The target was a DUF4325 domain-containing protein from Methanimicrococcus sp. Hf6.

Target sequence: MIIKATNHFKTGYSVEDSDILSNLIDSALANGEEKIIIDFTGIVDYCPAFFRFALTHRLEDMTREKYDERFRLIGLSELGKGAYKLTYDNMVSHYSLSPKARRELEKKLEELVQEYLY

Starting binder: MSRERLLLRVLILVFKAAIKEAEENGNEVSDEVLEILEEAKEVANGDNDDEIYSRTHKGLFQALDDFLEENGLDEEEWKELMDNLAYYMETR

Structure prediction before any mutation:
């Protein structure tokens, strides 16, 4: 199955557009699609959070091998490739953390939030 | 707060931290960069449509990307921090 991004959304950075893509992927999976190709040709602006909200969060619920078999992204600009790789690698690394290491990471993130919010 | 406003606030936080590190490394931060950041803070602190938060986030992210490269900061590490913070703050 191929999802043509420009048929459905305009950006690779907005939360609204990431929700549109996530819903398209969820529908494809519910219909039994085993391979989903997402064609980003024509999308020019990206951020990592877009890919996290739409796609790479699914690494929480499946193995990396199954994820790589099921999802393929084509037509990304160099900016898009970098943004995708960053969140993909981060999600793979994140699920390698022990529970203790995860708690330590979250503590550091909360400390940073407190420093700059107050 | 909307997810769009939250993402903008996370990016502002990361950019402020990156500026501090660049200054500690001996780099001078341009007035243009500081003005871009102040304009983003005004948007984030105001009551705006989500589209305005998203467009501001896009522009600020591009400015951060340029800033990291220009100041010899590790783009991968800083963008990874941003991604972790966005996820953490949305889920807490």
């Amino acid at each position: 199955m191929i999802i043509k991004a420009t048929n459905h959304f305009k950006t690779g950075y907005s939360v609204e557009d990431s929700d549109i893509l996530s819903n398209l992927i969820d529908s494809a999976l519910a219909n039994g699609e085993e391979k989903i190709i997402i064609d980003f040709t024509g999308i020019v602006d990206y951020c990592p959070a877009f890919f996290r909200f739409a796609l790479t969060h699914r690494l929480e619920d499946m193995t990396r091998e199954k994820y790589d078999e099921r999802f393929r992204l084509i037509g990304l600009s160099e900016l898009g490739k970098g943004a995708y790789k960053l969140t993909y690698d981060n999600m793979v690394s994140h699920y390698s953390l022990s529970p203790k290491a995860r708690r330590e990471l979250e503590k550091k993130l909360e400390e940073l939030v407190q420093e700059y919010l107050y | 707060m909307s997810r769009e406003r939250l993402l903008l606030r996370v990016l502002i936080l990361v950019f402020k931290a990156a500026i501090k590190e660049a200054e500690e490394n001996g780099n001078e931060v341009s007035d243009e960069v500081l003005e871009i950041l102040e304009e983003a803070k005004e948007v984030a602190n105001g009551d705006n449509d989500d589209e305005i938060y998203s467009r501001t986030h896009k522009g600020l992210f591009q400015a951060l990307d340029d800033f990291l490269e220009e100041n010899g900061l590790d783009e991968e590490e800083w963008k990874e921090l941003m991604d972790n913070l966005a996820y953490y703050m949305e889920t807490r």

Every structure and every change in binding described here was computed from modelled interfaces, not measured.

## Positions 58 and 82

The first mutant put valine in place of the binder's Lys58, which touched target Tyr13 and formed a salt bridge with Asp45, and lysine in place of Met82, which grazed target Pro48. Together they were expected to hurt binding. No reliable pose emerged, leaving the cause uncertain.

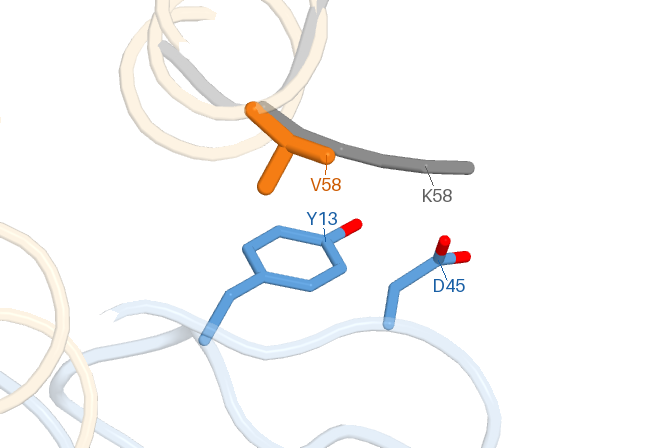
Valine for Lys58, overlaid on the earlier pose near target Tyr13 and Asp45, with old side chains gray, new ones orange and target residues blue. In every panel, a dashed line is a polar contact in that particular model; the discussion ignores those that don't recur across predictions.

## Positions 61 and 79

Next came tyrosine in place of Phe61, which brushed target Tyr46, Cys47 and Pro48, and leucine in place of Lys79, which brushed target Leu86. The pair was expected to help and became the parent sequence. Tyr61 settled against Cys47 and Pro48, and the new leucine against Leu86. Closer nonpolar packing probably mattered, though neither swap was tested alone.

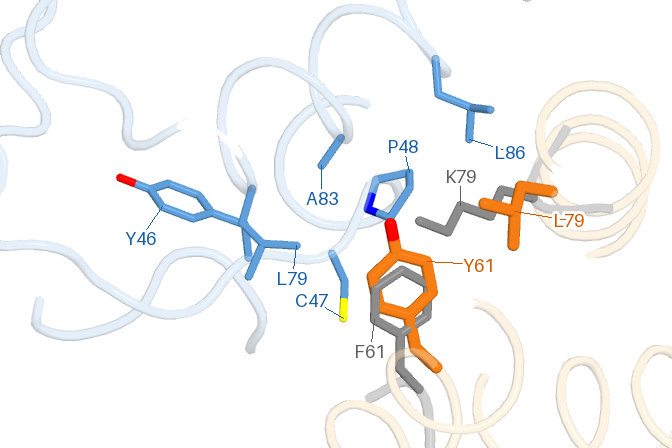
Tyrosine for Phe61 and leucine for Lys79, near target Cys47, Pro48 and Leu86.

## Positions 7 and 90

We saw phenylalanine in place of Leu7, which lay against target Ala49 and Phe53, and aspartate in place of Glu90, which also met Phe53. This mutant was expected to hurt. Both new residues touched Phe53, but the ring traded Ala49 for target Val15, perhaps fitting that surface less well.

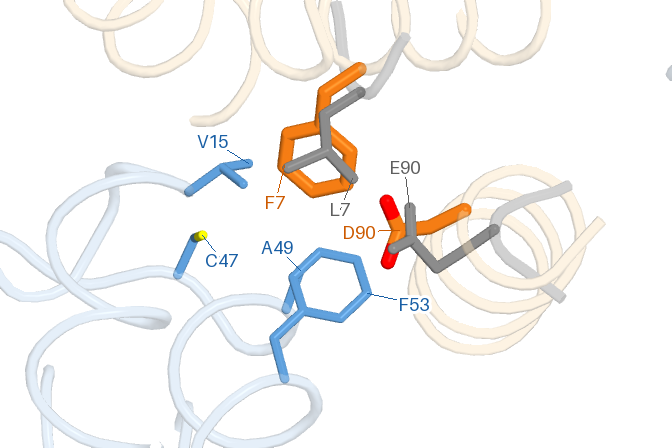
Phenylalanine for Leu7 and aspartate for Glu90, near target Val15, Ala49 and Phe53.

## Position 9

Lysine went in place of Arg9, which had no lasting target contact. Little change was expected, and the parent sequence stayed. The lysine kept the positive charge and only skimmed target Leu117.

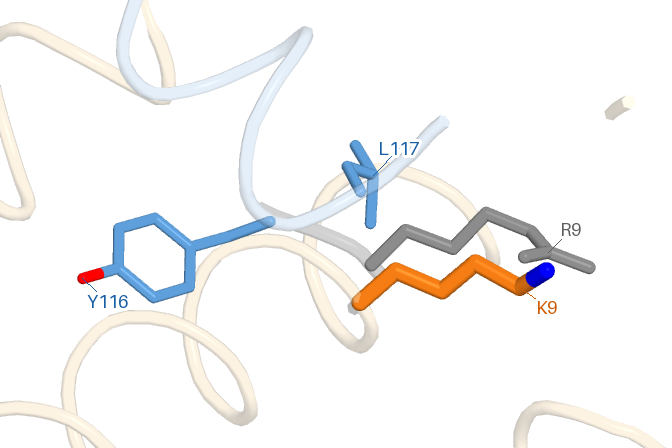
Lysine for Arg9, near target Tyr116 and Leu117.

## Position 79

Then came isoleucine in place of the binder's Leu79, which rested on target Leu86. The swap was expected to hurt. Isoleucine still reached Leu86, but binder Lys58 lost target Cys47. Branching nearer the backbone may have suited this helical site less well.

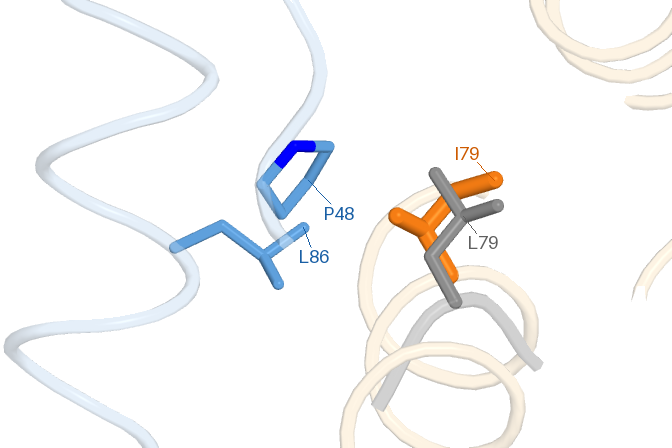
Isoleucine for binder Leu79, near target Pro48 and Leu86.

## Position 87

The binder's Tyr87 leaned on target Arg52 and hydrogen-bonded to Glu60. Methionine in its place was expected to help greatly, giving a new parent sequence. It kept Arg52 and reached target Met91 and His94, while binder Lys20 gained a salt bridge with target Glu115. A flexible chain plausibly fitted here better than a rigid ring.

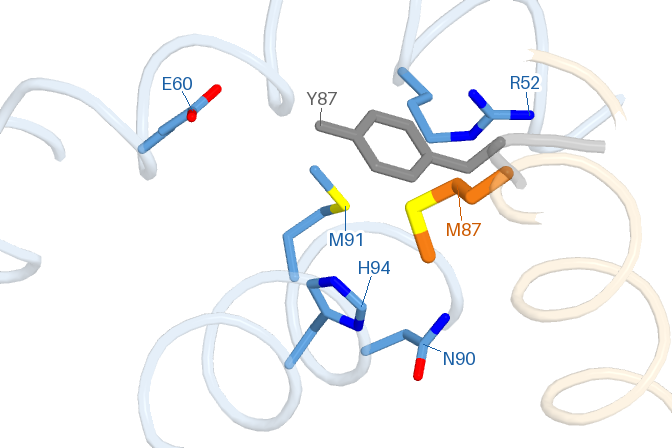
Methionine for Tyr87, near target Arg52, Glu60, Met91 and His94.

## Position 58

This mutant had phenylalanine in place of Lys58, which touched target Tyr13 and Cys47 and paired with Asp45. It was expected to hurt badly. The model found no dependable pose, so any reason is tentative, but a neutral ring cannot complement an aspartate's charge.

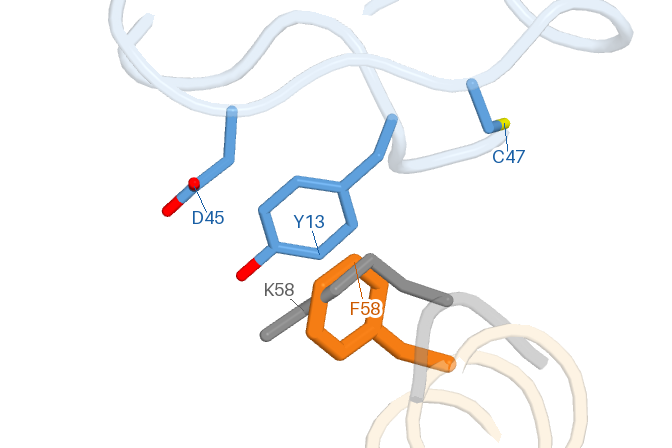
Phenylalanine for Lys58, near target Tyr13, Asp45 and Cys47.

## Positions 17 and 81

Proline went in place of Ala17, against target Tyr116, and methionine in place of Leu81, against target Leu112. They were expected to make little difference and were not kept. Both retained their partners, so even proline, usually awkward in a helix, seemed tolerated in this pairing.

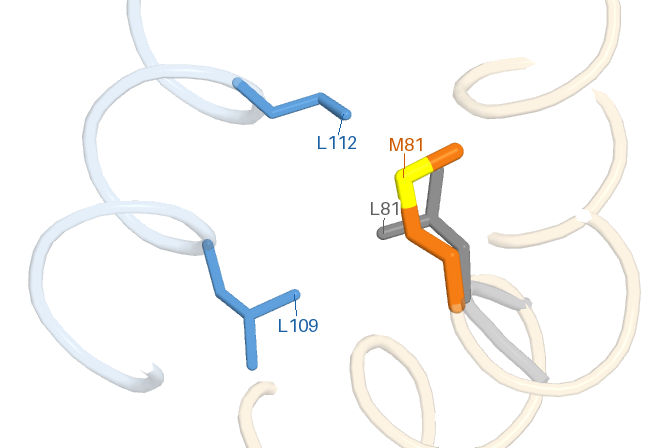
Methionine for Leu81, near target Leu109 and Leu112.

## Position 89

Here leucine stood in place of Met89, which contacted target Val113. The model expected this to hurt. Leucine also touched Val113, so the contacts offered no explanation.

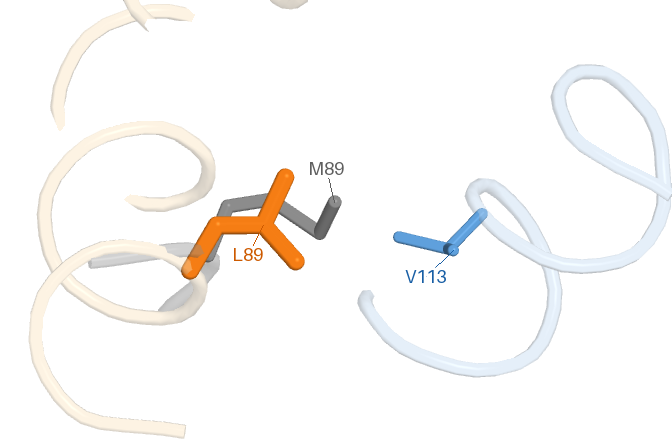
Leucine for Met89, near target Val113.

## Positions 83 and 89

Asp83 formed a salt bridge with target Arg52 and a hydrogen bond with Asn90, while Met89 lay on target Val113. Leucine in place of Asp83 and tyrosine in place of Met89 were together expected to hurt. The tyrosine kept Val113, and the leucine met target Leu86, Thr87 and Asn90. Losing both polar bonds was a likely cost, although the tyrosine may have contributed.

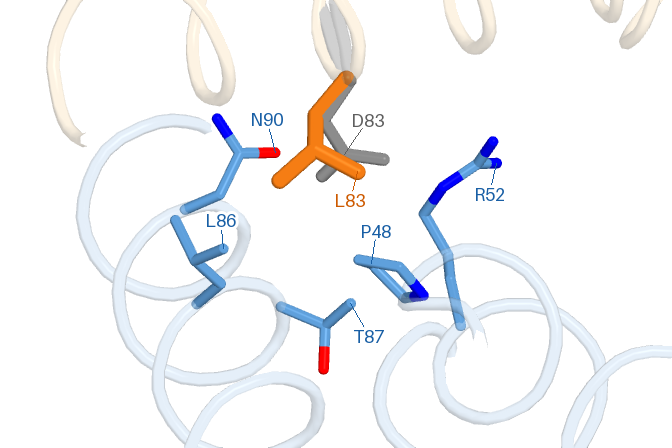
Leucine for Asp83, near target Arg52, Leu86, Thr87 and Asn90.

## Positions 3 and 90

The next mutant carried lysine in place of Arg3, which touched target Val15 and paired with Asp19, and serine in place of Glu90, which touched target Phe53 and paired with Arg52. It was expected to hurt severely. The packing survived, but both salt bridges vanished, as did one between binder Arg92 and target Glu110. Those lost charge pairs offered the likeliest explanation.

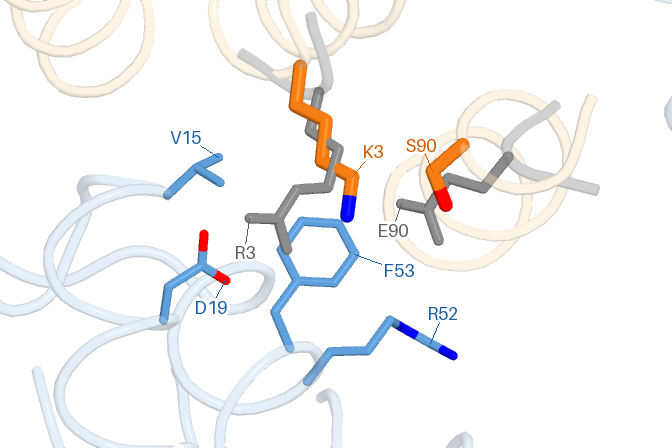
Lysine for Arg3 and serine for Glu90, near target Val15, Asp19, Arg52 and Phe53.

## Positions 4 and 89

Glutamine went in place of Glu4, beside target Val15, and leucine in place of Met89, beside target Val113. The combination was expected to help, and both swaps entered the parent sequence. The pose shifted, Gln4 hydrogen-bonded to target Glu16, and Leu89 only brushed Val113. Since that leucine alone had been unfavorable, the glutamine probably drove the gain, replacing a negative charge with a hydrogen-bond donor near an acidic residue.

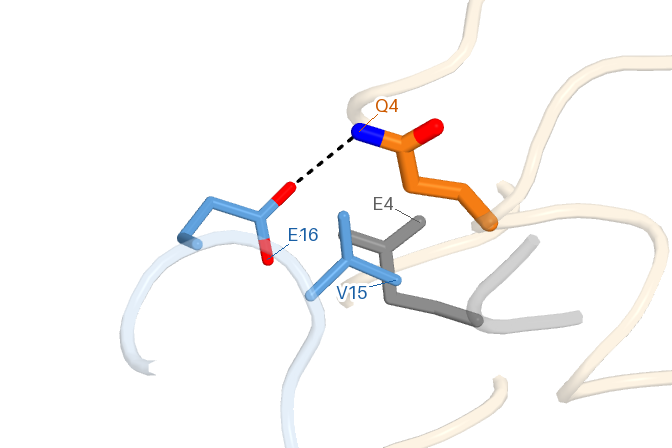
Glutamine for Glu4, near target Val15 and Glu16.

## Positions 17 and 80

We then had isoleucine in place of Ala17, which grazed target Tyr116, and lysine in place of Glu80, which grazed target Leu86. These were expected to hurt considerably. Ile17 pressed on Tyr116 and Lys80 on target Asn90, but the binder moved and Gln4 lost target Glu16. That displacement may have outweighed the added packing.

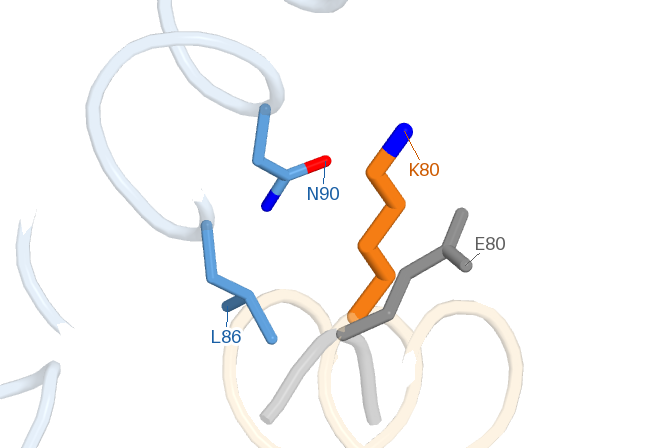
Lysine for Glu80, near target Leu86 and Asn90.

## Position 41

Lys41, in the binder's second helix, lightly touched target Tyr116, Leu117 and Tyr118. With glutamine in its place, the swap was expected to hurt a great deal. Gln41 made no persistent contact, the pose shifted, and hydrogen bonds to target Glu16 and Tyr118 disappeared. The lysine may have steadied the arrangement, though its faint contacts hardly explained so large an effect.

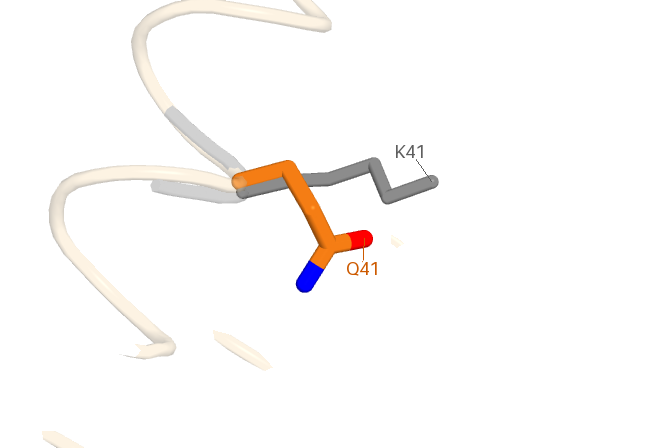
Glutamine for Lys41, with the old binder overlaid on the new pose and no target residue near enough to draw.

## Position 58

Phenylalanine in place of Lys58 returned, in a parent sequence whose lysine touched only target Tyr13. It was expected to hurt heavily. The ring met Tyr13 and Asp45, but the pose shifted, bringing binder Asp50 near the like-charged target Glu16. With no salt bridge to lose here, the ring itself seemed a poor fit.

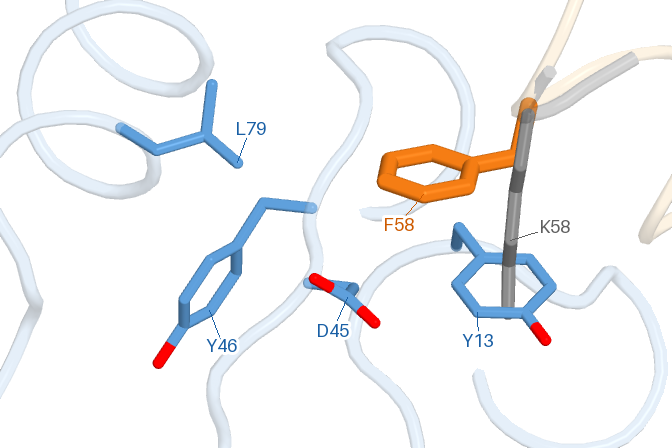
Phenylalanine for Lys58 near target Tyr13, Asp45 and Tyr46, with the old binder overlaid on the new pose.

## Position 17

Isoleucine in place of Ala17, which skimmed target Tyr116, now appeared alone. It was expected to hurt. It reached target Leu112 and Tyr116, but binder Arg92 lost its salt bridge with target Glu110, perhaps because the added bulk nudged the helices. The penalty was smaller than with Lys80 present, suggesting that the lysine had added its own cost.

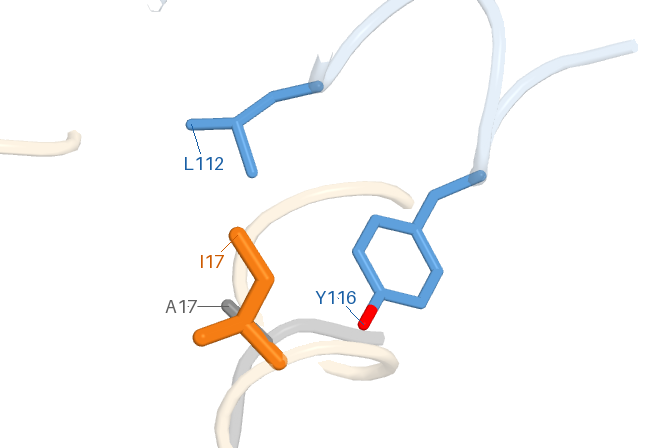
Isoleucine for Ala17, near target Leu112 and Tyr116.

## Positions 1 and 58

Glutamine went in place of Met1, which had no stable target contact, and phenylalanine in place of Lys58, which lay on target Tyr13. This mutant was expected to hurt substantially. Gln1 stayed unengaged, while Phe58 met target Tyr13, Asp45 and Tyr46 in a shifted pose that lost Gln4's bond to target Glu16. Given its showing alone, the phenylalanine was the likely cause.

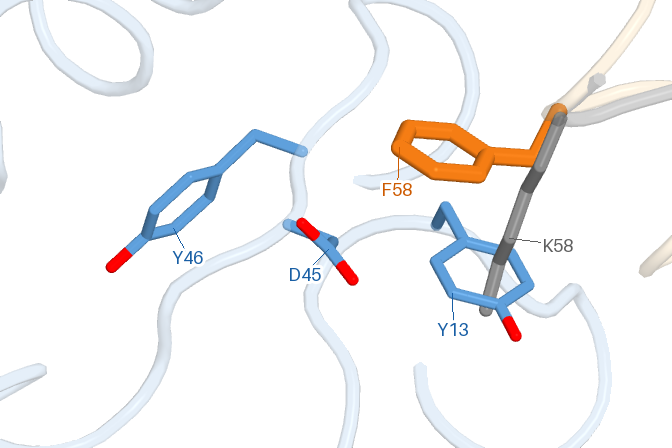
Phenylalanine for Lys58 near target Tyr13, Asp45 and Tyr46, with the old binder overlaid on the new pose.

## What the predictions favored

The best design carried Gln4, Tyr61, Leu79, Met87 and Leu89. Its modelled interface was confident, and it was expected to bind far better than the starting binder.

Final binder: MSRQRLLLRVLILVFKAAIKEAEENGNEVSDEVLEILEEAKEVANGDNDDEIYSRTHKGLYQALDDFLEENGLDEEEWLELMDNLAMYLETR

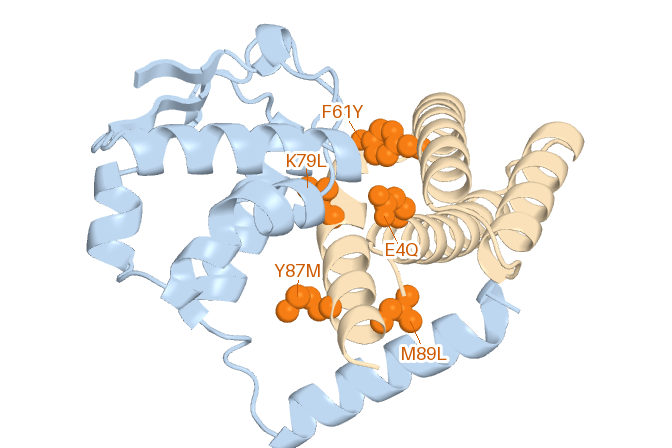
The final complex, with the target pale blue, the binder pale orange and the changed side chains as orange spheres.

The predictions favored nonpolar packing combined with well-placed polar partners. In the binder's first helix, Leu7 covered target Val15, Ala49 and Phe53, Leu13 covered target Val113, Tyr116 and Leu117, and neutral Gln4 bonded to target Glu16. In the third, Tyr61 met target Tyr13, Asp45 and Tyr46.

In the fourth helix, the model preferred leucine to isoleucine at 79, against target Pro48, Leu79 and Ala83, and flexible methionine at 87, against target Arg52 and Tyr95. Binder Asp83 supplied an acid for target Arg52, while Tyr88 and the terminal Arg92 engaged target Glu110.

The predictions argued for keeping the binder's Lys41 and Lys58 and, less directly, Arg3, Glu80, Asp83 and Glu90. Above all they disfavored phenylalanine at 58, and also isoleucine at 17: both added local contacts while others were lost elsewhere.